Mutations in an antibody Fv against a DUF2764 protein

The target was a DUF2764 domain-containing protein from Bacteroidales: MDNYQYIIASLPVPDKDVKPGDASRSAELLAFIREHCSAKDNELLDLLLDGYDESRLGPEFYDKALACSSNFIREFFTFDLRVRNAKVRFLNKALDRPESQDIFLEPEGEFPEAARLGTVLEDSDILRRERGLDDLMWAKIDEILIFDYFDIDVILGFVAKMKIADRWLLLDEQAGREMFRRLVQDIRGTFKGVEYNEK

The starting Fv, numbered sequentially along its heavy (H:) and light (L:) chains, was: VH: QVELVQSGAEVKKPGESLKISCKGSGYDFTKGWIGWVRQAPGKGLEWMGIIYPRRLYKRYSPSFQGQVTISADKSISTAYLQWSSLKASDTAMYYCATVDRRINAADYWGQGTLVTVSS VL: DIALTQPASVSGSPGQSITISCTGTSSDDWDYYYVSWYQQHPGKAPKLMIYDASNRPSGVSNRFSGSKSGNTASLTISGLQAEDEADYYCSSSTASSIIIVFGGGTKLTVL

Backbone model:
């Protein structure tokens, strides 16, 4: 396992409490990471990033991610899939559909966050719900990495946190409250993410 | 200390079913991957497949897909390799091994289970 | 999947150094591969000797070393001893694949 002490020391400390209008550093930081990681570890980075691409997201992606050599990728996408399934169940109930519609896989094993996830989903404010879900994802990243210090999984966790921060950075005042309300309506109607720059 | 103990040798006839076991101890079985390896008499090692007992995720080598079933029972820290209908060509030594996914290597091995299939 | 080629046999005298090669197909990008080496004595389970091309597990003698260059991995045994007489297998896998592939094995004879 490669030691990335210098790379990790060069990365900024991620902060989920970003302000609207702050500049995203994602392209710069990803290029830096790719330049300094081995080919094997860049394959892991590619797999992580596929999980944020809606055109690649699906049963084939999860089959790869859940069997991946990286413990971070396995546990992160196991939890991610549980969150997505919970959101799908919530949407199915709201649209009066069969509960299991569009659920292709339910991860087995312990799920201690189930009650907290349920509480977050019961919030009637969609923006508070999405923030609560992101807070759970952020906490899961920290939990998975508690004994990792200088390995590729630390870098993968940084990228996952950067994706969370980017989602809230890209909610731009340019379109004001109206675009934000439209994104919220799209979530309710299509069960898609709030990130309008994820094209 | 990590230890894998496999079930005893088997003598079977073609067409019979068989389920052999691999019991792990000395580590958290649910977080360890278990791989299965075949070695026909006088031949080399062949990777058969792998299971992640925590999530029951499994993957088979292409030549073994549909030929065997890999499973696990977390409550007794045991992995299984199963045939529904044995063939004479299934005569081999079968090893289980822990696979450390951080290094992608089989680091601890069971003692092996000899399976003999003859008419 | 990748095919791994090993010599069928190698031999050496006690105290000498020997090298066993493991070559992937020329189309493979070995930068993406984890390569390991296993020792197997007759009637015994294999034992991991080298992982990720060059690392020794705890309890493996420093007489065993490994390297990888291009599409070829090498296992070197220095100070050859009678107990080193065994079959040696290389293996490979990638981070995104959980399928391990073994080479055909090399019989080491200590003369």
């Amino acid at each position: 396992m490669d030691n990335y002490q210098y790379i990790i020391a060069s990365l900024p400390v991620p902060d989920k409490d970003v302000k609207p209008g702050d500049a995203s550093r994602s392209a710069e930081l990803l290029a830096f990471i790719r330049e300094h990681c081995s080919a094997k570890d860049n394959e892991l980075l590619d797999l992580l990033l596929d999980g944020y691409d809606e055109s690649r997201l699906g049963p084939e992606f999860y089959d790869k991610a859940l069997a991946c050599s990286s413990n971070f990728i396995r546990e992160f996408f196991t939890f991610d899939l549980r969150v997505r399934n919970a959101k799908v169940r919530f949407l199915n109930k709201a649209l009066d559909r069969p509960e299991s519609q569009d659920i292709f896989l339910e991860p087995e094993g312990e799920f201690p966050e189930a009650a907290r996830l349920g509480t977050v989903l019961e919030d009637s404010d969609i923006l508070r719900r999405e923030r609560g879900l992101d807070d759970l994802m952020w906490a899961k990243i920290d939990e998975i990495l508690i004994f990792d210090y200088f390995d590729i999984d630390v870098i993968l966790g940084f990228v996952a946190k950067m994706k969370i921060a980017d989602r809230w950075l890209l909610l731009d005042e340019q379109a004001g409250r109206e675009m934000f309300r439209r994104l919220v309506q799209d979530i309710r109607g299509t069960f898609k993410g709030v990130e309008y720059n994820e094209k | 200390q990590v230890e894998l103990v496999q079930s005893g040798a088997e003598v079977k006839k073609p067409g019979e079913s068989l389920k052999i076991s691999c019991k792990g101890s000395g580590y958290d079985f649910t977080k360890g991957w278990i791989g299965w390896v075949r070695q026909a008499p006088g031949k080399g090692l062949e990777w058969m497949g792998i299971i992640y007992p925590r999530r029951l995720y499994k993957r088979y080598s292409p030549s073994f897909q549909g030929q065997v079933t890999i499973s696990a029972d977390k409550s007794i820290s045991t992995a299984y390799l199963q045939w529904s209908s044995l063939k004479a060509s299934d005569t081999a030594m079968y090893y289980c091994a822990t696979v450390d996914r951080r290094i992608n290597a089989a680091d601890y091995w069971g003692q092996g289970t000899l399976v003999t299939v003859s008419s | 999947d990748i095919a791994l080629t090993q010599p069928a046999s190698v031999s050496g005298s006690p105290g000498q150094s020997i090298t066993i090669s493991c070559t992937g197909t020329s189309s493979d990008d070995w930068d993406y591969y984890y390569v390991s080496w296993y020792q197997q004595h007759p009637g015994k389970a294999p034992k991991l000797m080298i992982y990720d091309a060059s690392n020794r597990p705890s309890g493996v003698s420093n007489r065993f070393s490994g390297s990888k260059s291009g599409n070829t991995a090498s296992l070197t045994i220095s100070g050859l001893q009678a107990e080193d007489e065994a079959d040696y297998y290389c293996s490979s896998s990638t981070a995104s694949s959980i399928i391990i592939v073994f080479g055909g094995g090399t019989k080491l004879t200590v003369l």

All structures and effects on binding came from a computational model, and none was measured.

The first mutant, H:Arg102→Val, changed a CDR-H3 residue that lay against the target's Met1. It was predicted to bind worse than the starting design, which remained the reference. The model could not place it reliably, but valine may have been too short to reach Met1.

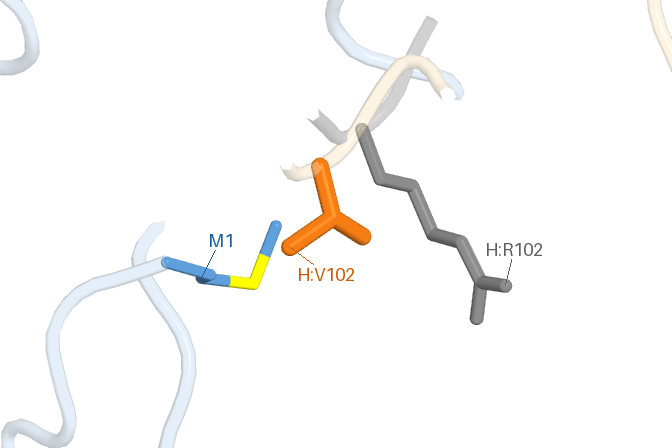
H:Arg102→Val beside target Met1, with the old side chain gray, the new one orange and the target blue. Dashes in these pictures mark polar contacts in a single prediction; only those that persist from model to model count as bonds in the text.

H:Arg55→Asn replaced a CDR-H2 arginine that formed a salt bridge with target Glu75, touched Thr78, hydrogen-bonded to the Glu108 backbone and sat near the similarly charged Arg82. Predicted binding was far weaker. No dependable pose emerged; asparagine probably lacked the reach for Glu75 and Thr78.

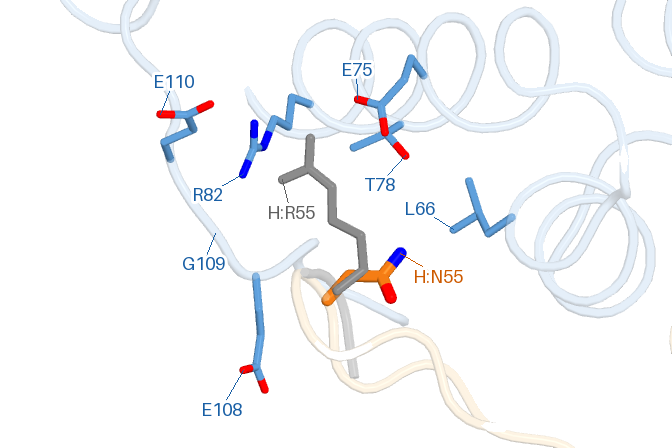
H:Arg55→Asn, overlaid on the reference pose, near target Glu75, Thr78 and Arg82.

H:Arg55→Tyr put an aromatic ring in place of the same arginine. This mutant was predicted to bind better and became the reference. The tyrosine hydrogen-bonded to target Glu75 and rested against both it and Thr78, while H:Tyr57 gained a hydrogen bond to Thr78. A large neutral side chain apparently could make up for the lost salt bridge.

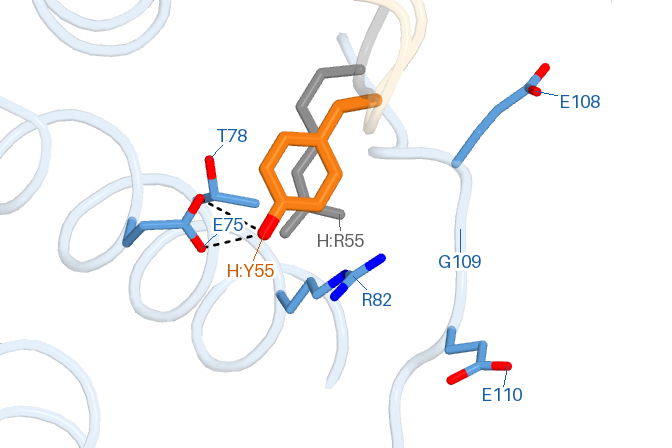
H:Arg55→Tyr with target Glu75, Thr78, Arg82 and Glu108.

In CDR-L3, L:Thr94→Ser removed a methyl group from a residue that only grazed target Glu43. The mutant was inferior by the score. Serine made no lasting contact with the target, and so small a difference does not readily explain the result.

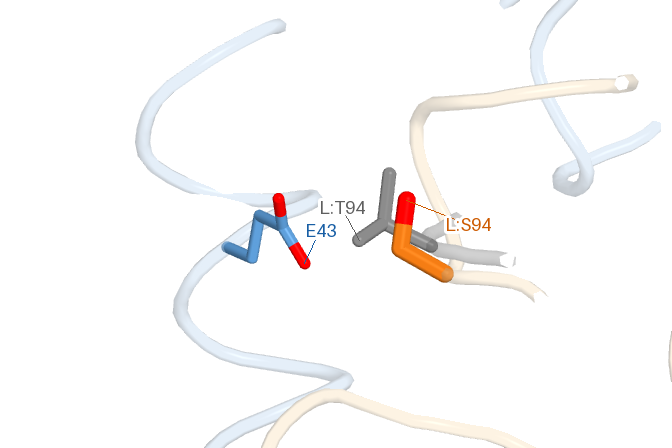
L:Thr94→Ser beside target Glu43.

H:Tyr57→Pro altered the CDR-H2 tyrosine that leaned on target Leu66 and hydrogen-bonded to Thr78. By the model, this mutant was far less likely to bind. Its placement was uncertain, but proline offers neither an aromatic ring nor a hydroxyl, and it may also have distorted the loop.

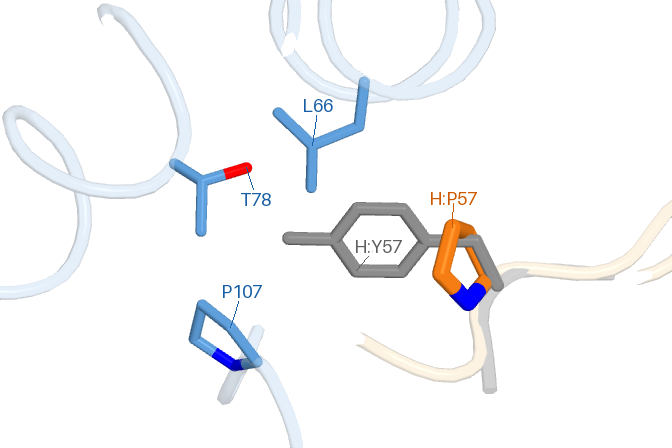
H:Tyr57→Pro with target Leu66, Thr78 and Pro107.

The next mutant combined H:Trp33→Asp, H:Arg101→Ile and L:Asp52→Tyr. The CDR-H1 tryptophan had covered target Ala67 and Arg74, the CDR-H3 arginine had hydrogen-bonded to the Ala67 backbone and touched Ser69, and the CDR-L2 aspartate had formed a salt bridge with Lys40. The combination was predicted to bind far more weakly. It had no trustworthy pose, and the loss could not be assigned to any single mutation.

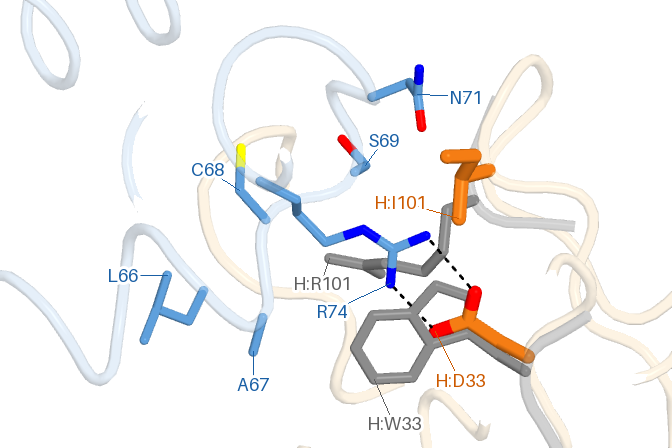
H:Arg101→Ile and H:Trp33→Asp near target Ala67, Ser69 and Arg74.

L:Ile98→Pro changed a CDR-L3 residue that rested on target Ala67. Predicted binding was far stronger, and the mutant became the reference. Proline kept the Ala67 contact, H:Arg59 now touched Ala67 too, and H:Arg101 gained a hydrogen bond to the target's Cys68 backbone, although L:Tyr32 lost its packing against Glu43. Because proline restricts the backbone, it may have held the loop in a shape that seated the neighboring heavy chain more snugly.

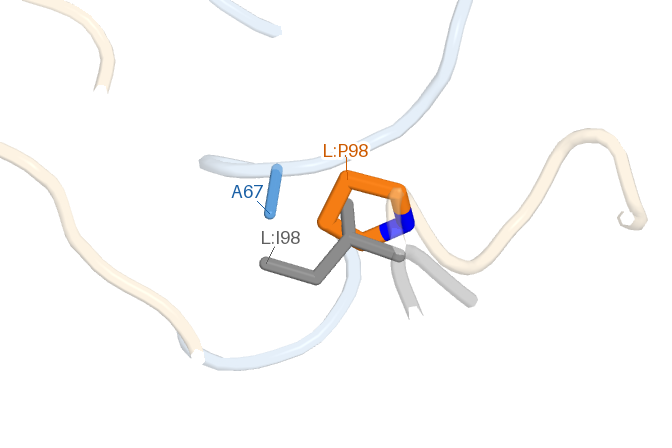
L:Ile98→Pro beside target Ala67.

H:Tyr55→His, H:Arg101→Phe and L:Pro98→Tyr came together. The tyrosine had engaged target Glu75 and Thr78, and the proline Ala67; the arginine had bonded to the Ala67 and Cys68 backbone while touching Ser69 and lying near Arg74. This mutant was far inferior by the score. The model gave no reliable complex. Phenylalanine's side chain cannot supply arginine's hydrogen bonds, but any of the mutations could have been responsible.

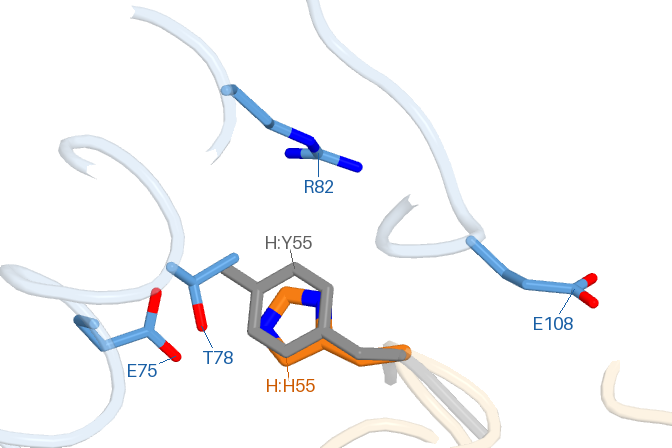
H:Tyr55→His, overlaid on the reference pose, near target Glu75, Thr78 and Arg82.

L:Pro98→Gln changed only the proline over target Ala67. The mutant was predicted to bind far worse. Glutamine still touched Ala67 and even hydrogen-bonded to its backbone, but H:Arg59 and H:Arg101 lost the contacts they had gained with proline. That pattern suggested that loop shape mattered more here than an added hydrogen bond.

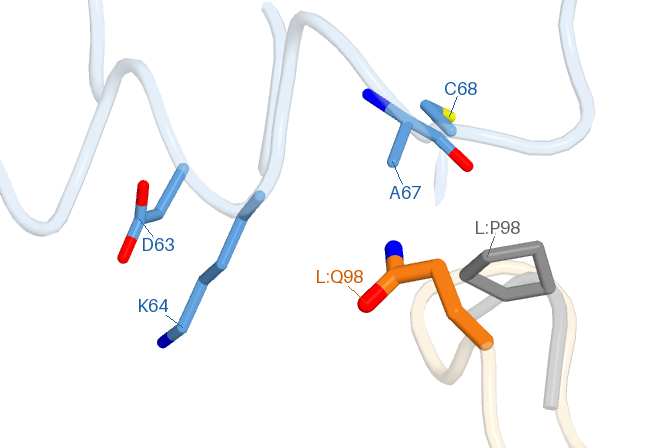
L:Pro98→Gln with target Asp63, Lys64, Ala67 and Cys68.

H:Tyr55→Asn shortened the side chain lying against target Glu75 and Thr78. Predicted binding was much weaker. Asparagine merely brushed Leu66 and Glu108. H:Tyr57 left Leu66 and Thr78 for Ala67, and H:Arg59 stopped packing against Asp63, though L:Tyr32 regained Glu43. A large residue at H:55 thus seemed to support its CDR-H2 neighbors as well as making contacts of its own.

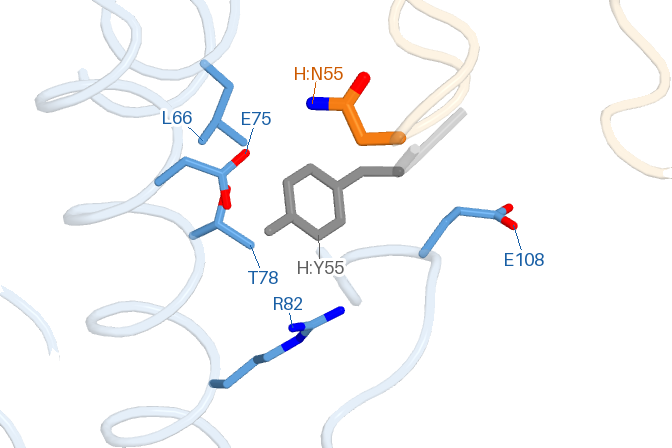
H:Tyr55→Asn with target Leu66, Glu75, Thr78 and Glu108.

H:Arg59→Lys exchanged one positive residue for another in CDR-H2. The arginine had touched target Asp63 and Ala67, forming a salt bridge with Asp63 and a hydrogen bond to its backbone. The lysine mutant was less likely to bind, by the model. It made all the same contacts, so these did not explain the difference.

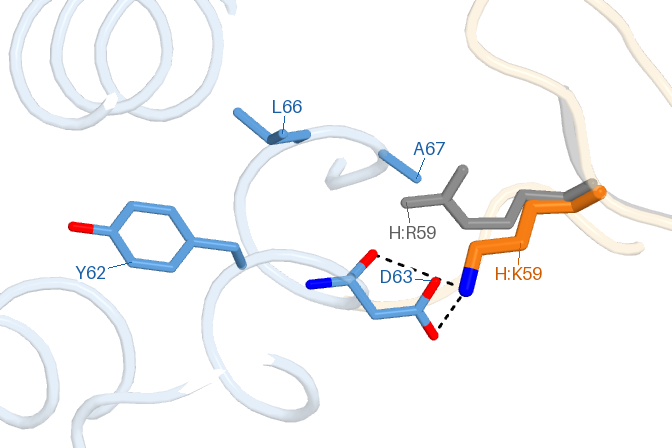
H:Arg59→Lys with target Tyr62, Asp63, Leu66 and Ala67.

H:Tyr55→Arg returned the starting residue to the site facing target Glu75 and Thr78, now with L:Pro98 present. Predicted binding was about the same, and the reference kept tyrosine. Arginine restored the Glu75 salt bridge, touched Thr78 and bonded to the backbone of Glu108 and Glu110, again close to Arg82. H:Tyr52 also gained a hydrogen bond to target Asn71. Tyrosine's earlier advantage may therefore have depended on the rest of the interface.

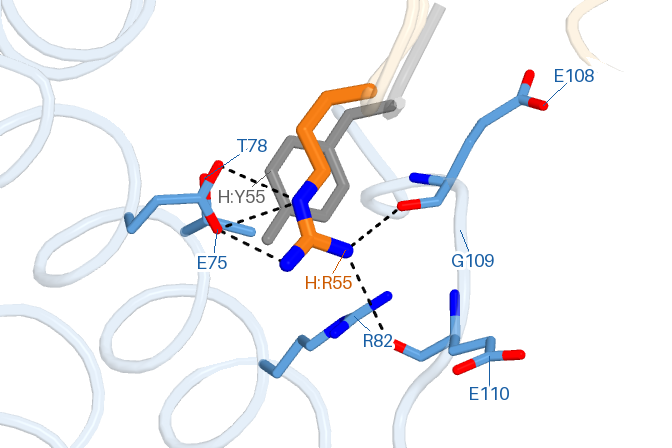
H:Tyr55→Arg with target Glu75, Thr78, Arg82, Glu108 and Glu110.

H:Trp33→Glu put an acid in place of the ring covering target Ala67 and Arg74. The mutant was predicted to bind much more weakly. Glutamate formed a salt bridge with Arg74 but lost the packing, and L:Asp52 ended up near the target's likewise negative Asp2. A charge pair was probably a poor substitute for tryptophan's broad surface.

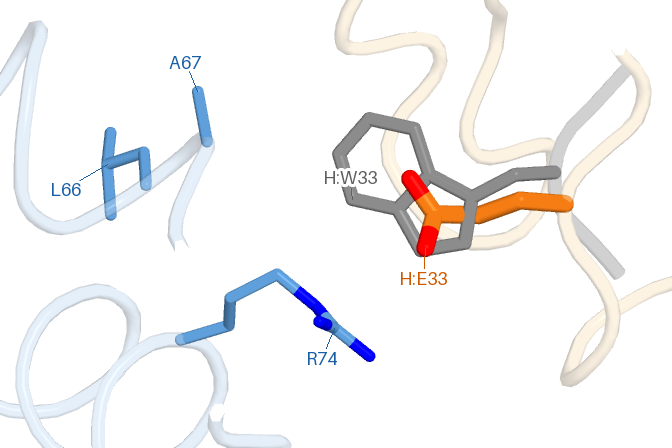
H:Trp33→Glu with target Leu66, Ala67 and Arg74.

Another mutant joined H:Leu56→Ser, L:Val35→Ile and L:Ser96→Ile. The CDR-H2 leucine had touched target Glu108, the CDR-L1 valine had made no persistent target contact, and the CDR-L3 serine had hydrogen-bonded to Glu43. This mutant was predicted to bind more tightly and became the reference. H:Ser56 stayed against Glu108 and added a hydrogen bond to it, L:Ile35 still had no stable target contact, and L:Ile96 nestled against Glu43, Leu47 and Lys64. Either the new bond or the wider packing could have helped, but none of these mutations was tested alone.

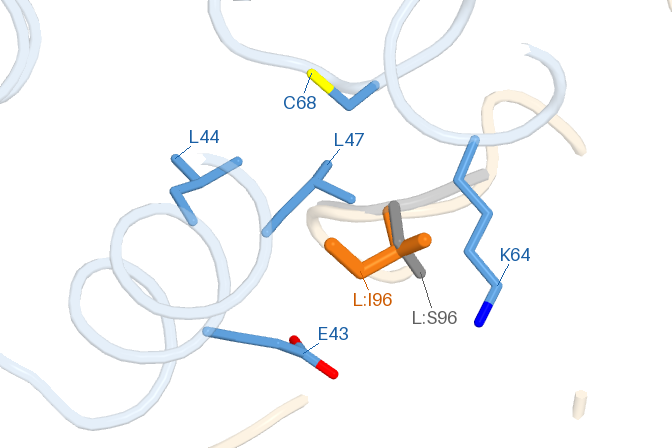
L:Ser96→Ile with target Glu43, Leu47 and Lys64.

The best design overall carried H:Arg55→Tyr, H:Leu56→Ser, L:Val35→Ile, L:Ser96→Ile and L:Ile98→Pro. Its interface was modelled with confidence, and it was predicted to bind far better than the start.

Its sequence was: VH: QVELVQSGAEVKKPGESLKISCKGSGYDFTKGWIGWVRQAPGKGLEWMGIIYPRYSYKRYSPSFQGQVTISADKSISTAYLQWSSLKASDTAMYYCATVDRRINAADYWGQGTLVTVSS VL: DIALTQPASVSGSPGQSITISCTGTSSDDWDYYYISWYQQHPGKAPKLMIYDASNRPSGVSNRFSGSKSGNTASLTISGLQAEDEADYYCSSSTAISPIIVFGGGTKLTVL

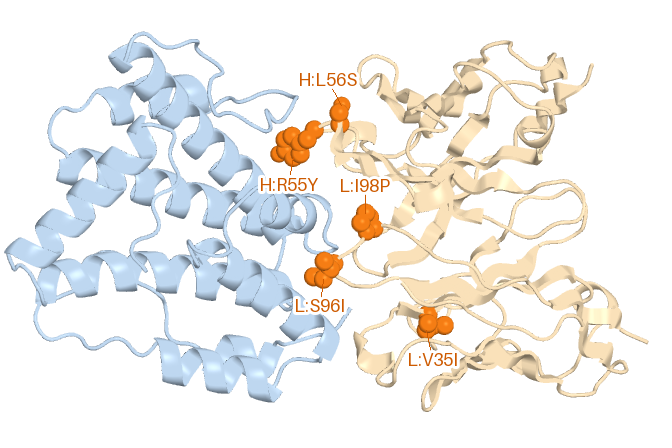
The whole final complex, with the target pale blue, the binder pale orange and side chains that differ from the start as orange spheres.

The predictions favored a binder that closely surrounded target Ala67, with tryptophan at H:33, proline at L:98 and arginines at H:59 and H:101, although H:101 was never changed alone. Toward target Leu66, Glu75 and Thr78, they favored tyrosine at H:57 and a long hydrogen-bonding side chain, tyrosine or arginine, at H:55. They also favored keeping H:Arg102 and L:Thr94. A small polar residue at H:56 and a hydrophobic one at L:96 were supported only as a set with L:Ile35, and the salt bridge from L:Asp52 to target Lys40 was never tested separately. The model most clearly disfavored asparagine at H:55, proline at H:57, an acid at H:33 and glutamine at L:98, even where the substitution added a salt bridge or hydrogen bond.